The starting design was a 113-residue nanobody (VHH) directed against 5-hydroxyisourate hydrolase from Vibrio. All structures and outcomes described here were computed, and none was measured experimentally.

Target sequence: MPTISCHVLDTAQGLPAPNIDVSLFVLGQQQPIATGITDIDGRVVLDTSNQSIESNTLQLRFYTADYCLAQYKSAFYPFVDVHFTVDPEQRYHIPLLLSPYAYSTYRGS

Starting design: QVQLQESGGGLVQPGGSLRLSCAASGTFFRSALMGWYRQAPGKERELVASITILGITNYAESVEGRFTISRDNVKNTLYLQMNSLKPEDTAMYYCRDVESGSWGQGTQVTVSS

A model of the two together, with the target as the first chain:
């Protein structure tokens, strides 16, 4: 089972982004296989330990709407979806660098 | 642990320039997001500028056009070039690695006529 961690950082305010709900899906499934909420440092680990994964494509959904409304007065990005491929027993760190009208993501360390 | 050390502050006349530096040391380091912050007496600490690992910058409205943030990933150093300084820019300036949450101890900038 792959290990998935996320880190949400607000580039417009220079702060971590706490209290963002994050869901992990196997591509094409309606129910998440793991969920979590970013902590005070903007970090979350998604627990896949009790899941059977038949596909090597996963999707993260960052539910950014409430954060963006509170911090930017609008939610141009009500959520952000990131698709990526995985191998079993690998570690994946997926940062989201968020601002009002742009975001970036990449495979982190 | 990331350790941050600011330098380059000082006393300057209005209209002058200063360049702040922030040396990052410790383990191998390449932060996703770094920033410069300032705190004037009796005020809350505020963001001045930030820069991502991709080189994307953000500036507070009060400094846009006058200040420039940059980073040198080879030297692990963050810079703030401050031009056209005003008395309102007087503050303690702090470097932060937002990814790790680490702060420097600050460098004083004083702009007086």
């Amino acid at each position: 089972m792959p290990t998935i961690s996320c880190h949400v950082l607000d580039t417009a305010q220079g702060l971590p982004a706490p209290n963002i709900d994050v869901s992990l899906f196997v591509l094409g499934q309606q129910q998440p296989i793991a969920t979590g909420i970013t902590d005070i440092d903007g970090r979350v680990v998604l627990d896949t330990s009790n899941q059977s994964i038949e596909s090597n494509t996963l999707q993260l959904r960052f539910y950014t709407a409430d954060y963006c409304l509170a911090q930017y007065k609008s939610a141009f990005y009500p959520f952000v979806d990131v698709h990526f491929t995985v191998d079993p027993e690998q570690r994946y760190h997926i940062p989201l660098l968020l601002s009002p009208y742009a975001y970036s993501t990449y495979r982190g360390s | 642990q990331v350790q941050l050390q600011e330098s380059g502050g000082g006393l300057v006349q209005p209209g002058g320039s200063l360049r702040l530096s922030c040396a990052a040391s410790g383990t191998f380091f390449r932060s996703a997001l770094m920033g410069w912050y300032r705190q004037a007496p009796g005020k809350e600490r505020e963001l001045v500028a930030s820069i991502t690992i991709l080189g994307i910058t953000n500036y507070a409205e009060s400094v846009e056009g006058r200040f420039t943030i940059s980073r040198d990933n080879v030297k692990n150093t963050l810079y703030l070039q401050m031009n056209s300084l005003k008395p309102e820019d007087t503050a303690m300036y702090y470097c932060r690695d937002v990814e790790s949450g680490s702060w420097g101890q600050g460098t004083q900038v004083t702009v007086s006529s």

Numbering is sequential along each chain and follows no antibody scheme. The nanobody sat mainly against target residues 9–15. In CDR1, L33 packed against target L9 and T11. Framework L47 covered target Q13 and G14, while Y37 lay against that glycine and hydrogen-bonded to its backbone. In CDR2, S50 hydrogen-bonded to the target T11 backbone, T52 met target T11 and L97, I53 met target Y106, and N58 met target A12. In CDR3, V98 rested on target G14 and L15, and E99 lay against target H7 with its backbone hydrogen-bonded to target R43.

Each mutant was compared with its parent, the best design at that point. All mutations were in the nanobody.

## Mutant 1: S50Q/E99D

S50Q/E99D was predicted to bind far more weakly than the starting design and could not be placed reliably on the target. Glutamine may have been too long to reproduce the serine's hydrogen bond to target T11, and the shorter aspartate may have fallen short of target H7.

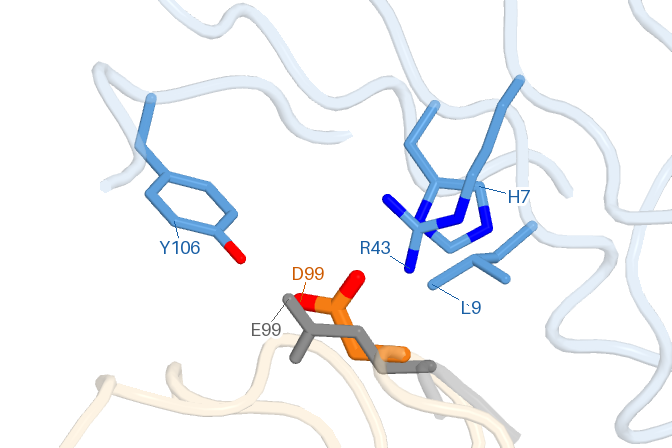
E99D near target H7, L9, R43 and Y106, with the old side chain gray, the new one orange and target residues blue. In every panel, a dashed line is a polar contact in that particular model; the discussion ignores those that don't recur across predictions.

## Mutant 2: I53E/R96W

I53E/R96W underperformed badly in silico, yielding no dependable binding mode. A charge replaced the hydrophobic contact with target Y106, and a rigid indole replaced a flexible CDR3 arginine that had grazed target G14, L15 and P16. Either could have been responsible.

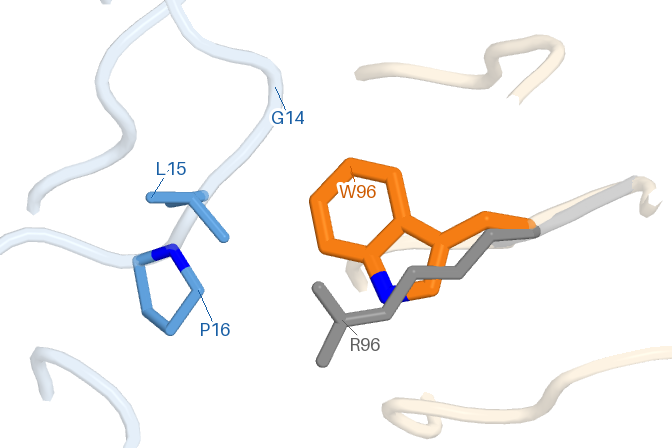
R96W, overlaid on the parent's pose, beside target G14, L15 and P16.

## Mutant 3: L33H/N58M

Predicted binding was much worse for L33H/N58M, and its orientation was uncertain. The polar imidazole may have been a poor substitute for leucine against target L9 and T11, while methionine lengthened the side chain facing target A12.

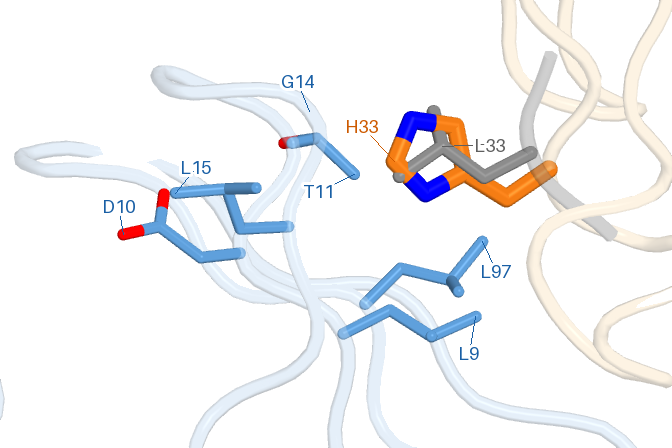
L33H near target L9, T11 and L97.

## Mutant 4: S50D/L54I

S50D/L54I was also predicted to bind far more weakly, with no convincing complex. L54 in CDR2 had only brushed target S104, which made the aspartate the likelier cause. A carboxylate cannot donate a hydrogen bond as serine can, and would be costly to bury near target T11.

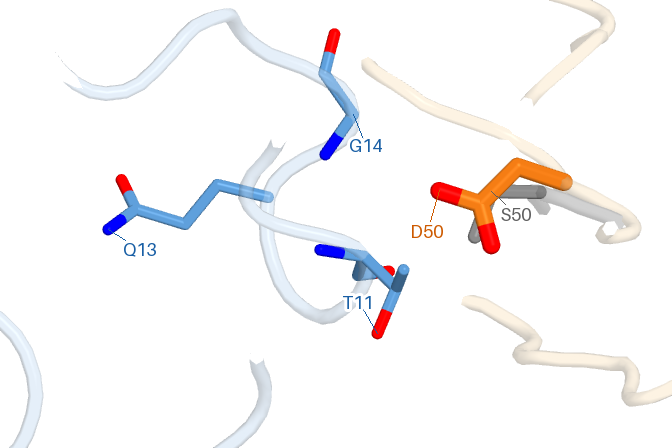
S50D near target T11, Q13 and G14.

## Mutant 5: S31T/L54F

S31T/L54F was predicted to bind more tightly and became the parent. Where leucine had hardly reached target S104, phenylalanine packed against target L97, S104 and Y106. CDR1 position 31 made no persistent contact before or after. The broad aromatic ring was a plausible source of the gain, although it was not tested alone.

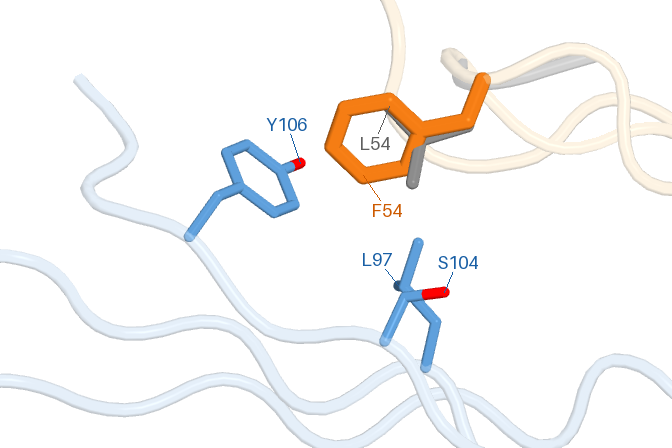
L54F beside target L97, S104 and Y106.

## Mutant 6: A32G/F54L

A32G/F54L fell far below the new parent in silico. The restored leucine again only skimmed target S104, giving up the ring's packing. In CDR1, G32 stayed as marginal to target L9, L97 and Y106 as alanine had been, and binder L33 gained contact with target G14. The result was consistent with a role for F54, but glycine may also have loosened CDR1.

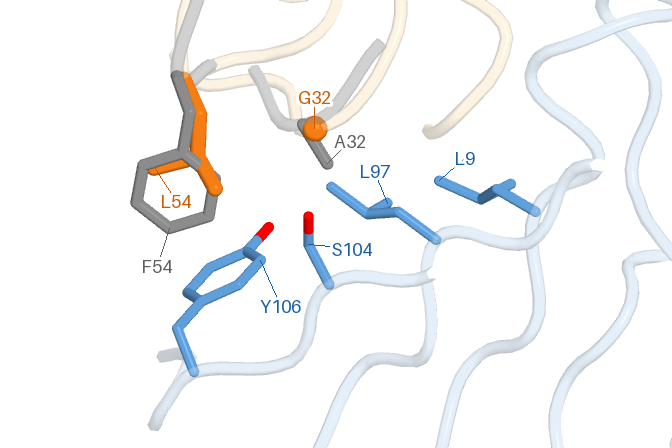
F54L and A32G near target L9, L97, S104 and Y106.

## Mutant 7: L33F/R96V

L33F/R96V was predicted to bind much worse and lacked a well-defined pose. Phenylalanine may have crowded the space leucine filled against target L9 and T11. Valine removed the arginine's charge and its reach toward target G14, L15 and P16.

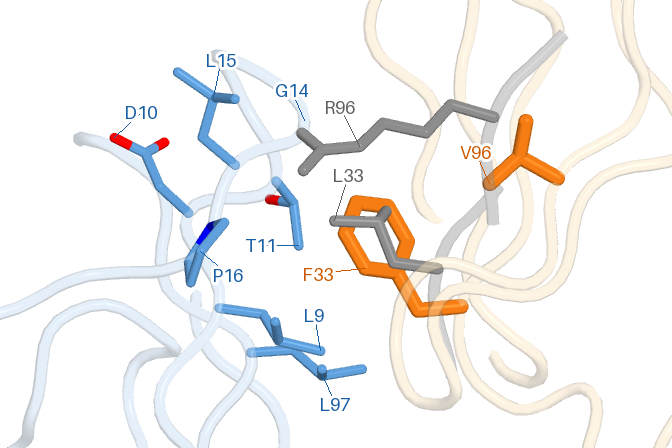
L33F and R96V near target L9, T11, G14, L15 and P16.

## Mutant 8: I53W/N58Y

I53W/N58Y underperformed by a wide margin in silico, and no trustworthy complex emerged. Large rings replaced compact side chains that already touched target Y106 and A12, respectively, suggesting that at least one site lacked room.

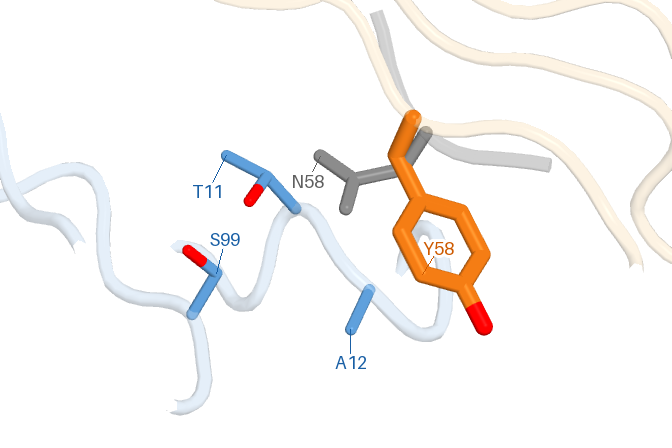
N58Y near target T11, A12 and S99.

## Mutant 9: A32P/L33I

A32P/L33I was predicted to bind far more weakly. P32 packed against target L9 and L97, I33 kept the leucine's contacts, and binder R96 gained a hydrogen bond to the target G14 backbone. However, binder I53 lost target Y106, and the E99 backbone lost its bond to target R43. Proline or the β-branched isoleucine may have shifted the fit at the expense of these outlying contacts.

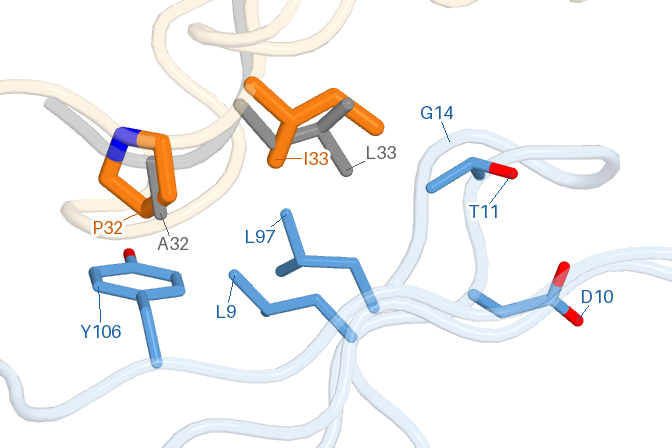
L33I and A32P near target L9, T11, L97 and Y106.

## Mutant 10: L33F/E99R

For L33F/E99R, predicted binding was much weaker and the placement unreliable. Phenylalanine again added bulk against target L9 and T11. The charge reversal at position 99 probably also introduced repulsion with target R43.

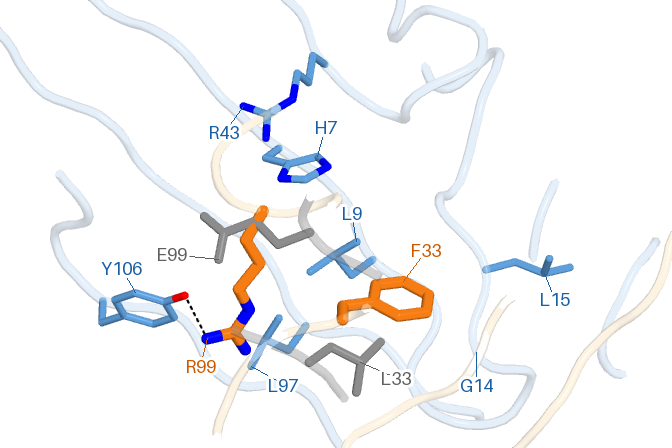
E99R and L33F near target H7, L9, R43 and L97.

## Mutant 11: F54R/E99M

F54R/E99M greatly underperformed in silico and settled into no clear pose. Arginine put a flexible, charged group where the ring had met target L97, S104 and Y106. Methionine removed the negative charge near target H7 and R43, a possible second penalty.

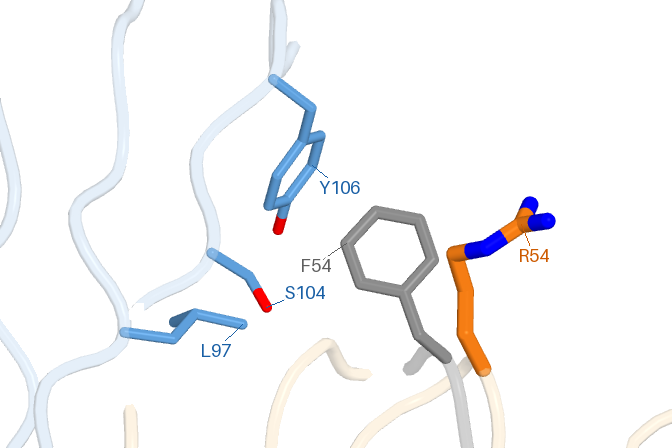
F54R, overlaid on the parent's pose, beside target L97, S104 and Y106.

## Mutant 12: T52I/V98S

T52I/V98S was predicted to bind far worse, without a credible binding mode. Isoleucine added bulk and removed a hydroxyl against target T11 and L97. Serine probably offered too little nonpolar surface to replace valine on target G14 and L15.

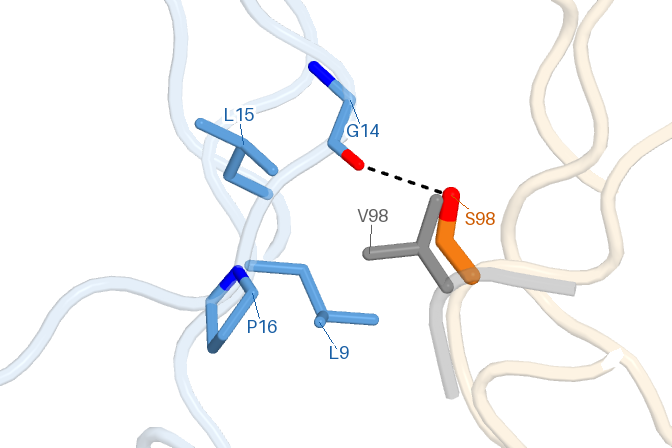
V98S near target L9, G14, L15 and P16.

## Mutant 13: N58L/R96V

Much weaker binding was predicted for N58L/R96V, whose position on the target remained uncertain. Leucine roughly matched asparagine in size, so polarity may have mattered beside target A12. Losing the arginine near target G14 could equally have explained the drop.

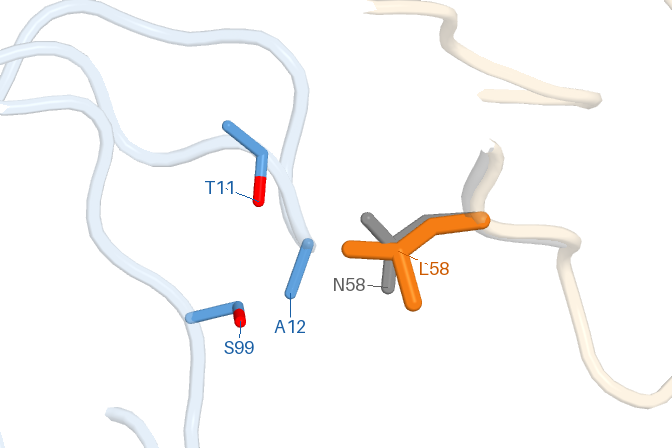
N58L near target T11, A12 and S99.

## Mutant 14: F28I/R30K

F28I/R30K outperformed the parent in silico and was carried forward. Neither CDR1 position held a stable target contact before or after mutation, so direct contacts did not explain the gain. An indirect effect on the loop was possible.

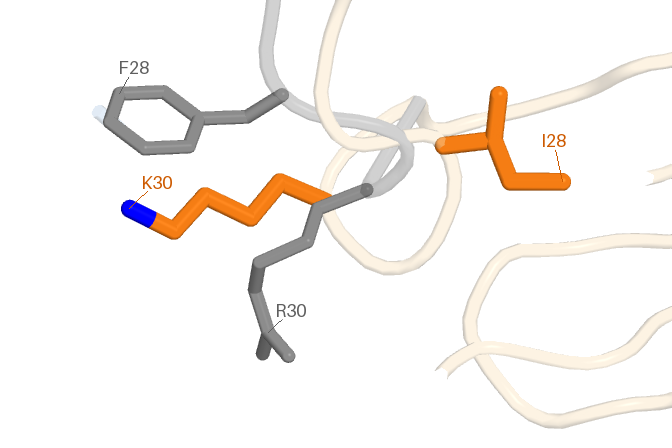
R30K and F28I, with no target residue close enough to be drawn.

## Mutant 15: I56M/R96L

I56M/R96L was predicted to bind more weakly than this parent, in which R96 hydrogen-bonded to the target G14 backbone. Leucine, lacking a side-chain donor, only grazed that glycine, and M56 in CDR2 lost the isoleucine's faint contact with target S104. The missing hydrogen bond seemed the likelier cause.

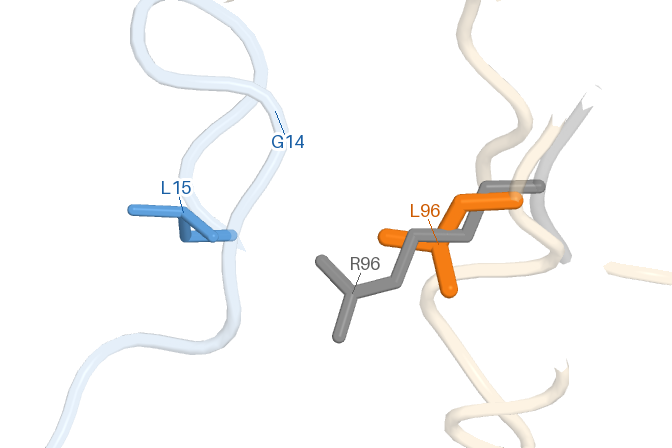
R96L beside target G14 and L15.

## Mutant 16: I53V/V98H

I53V/V98H was predicted to bind much more weakly and gave no reliable complex. Valine shortened the side chain reaching target Y106, while histidine brought a larger, more polar group to target G14 and L15.

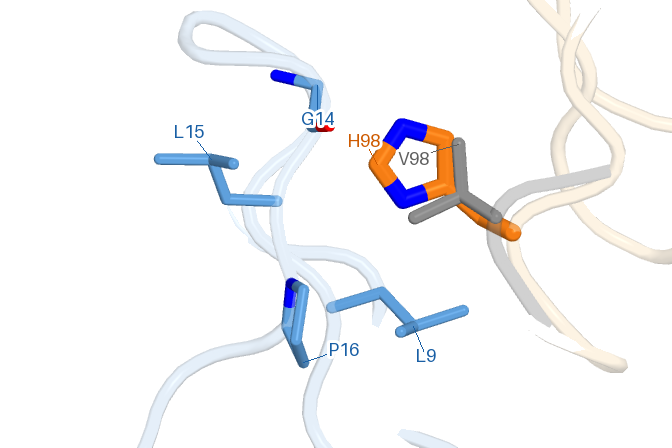
V98H, overlaid on the parent's pose, near target L9, G14, L15 and P16.

## Final design and target preferences

The best design was mutant 14, carrying F28I/R30K/S31T/L54F. It was predicted to bind better than the starting design, and its interface was modelled with moderate confidence.

Final design: QVQLQESGGGLVQPGGSLRLSCAASGTIFKTALMGWYRQAPGKERELVASITIFGITNYAESVEGRFTISRDNVKNTLYLQMNSLKPEDTAMYYCRDVESGSWGQGTQVTVSS

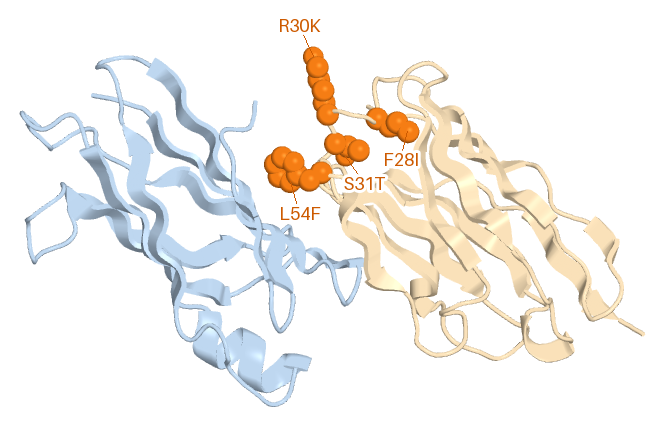
The final complex, with the target pale blue, the binder pale orange and side chains that differ from the start as orange spheres.

The predictions favored a binder that held the exposed backbone of target T11 and G14 with hydrogen bonds, supplied by a small hydroxyl at binder S50, a phenol at Y37 and a long donor at R96. Around these, they favored aliphatic packing: binder L33 on target L9 and T11, L47 on Q13 and G14, V98 on G14 and L15, and I53 on Y106. Compact polar side chains suited binder positions 52 and 58, and glutamate suited position 99, near target H7 and R43. An aromatic ring at binder position 54 appeared useful, and in the final model it covered target S104 and Y106.

The predictions disfavored extra bulk at established contacts, charged or polar replacements for hydrophobic residues, and loss of binder R96 or E99. Because every mutant carried two mutations, these preferences for individual positions remained inferences.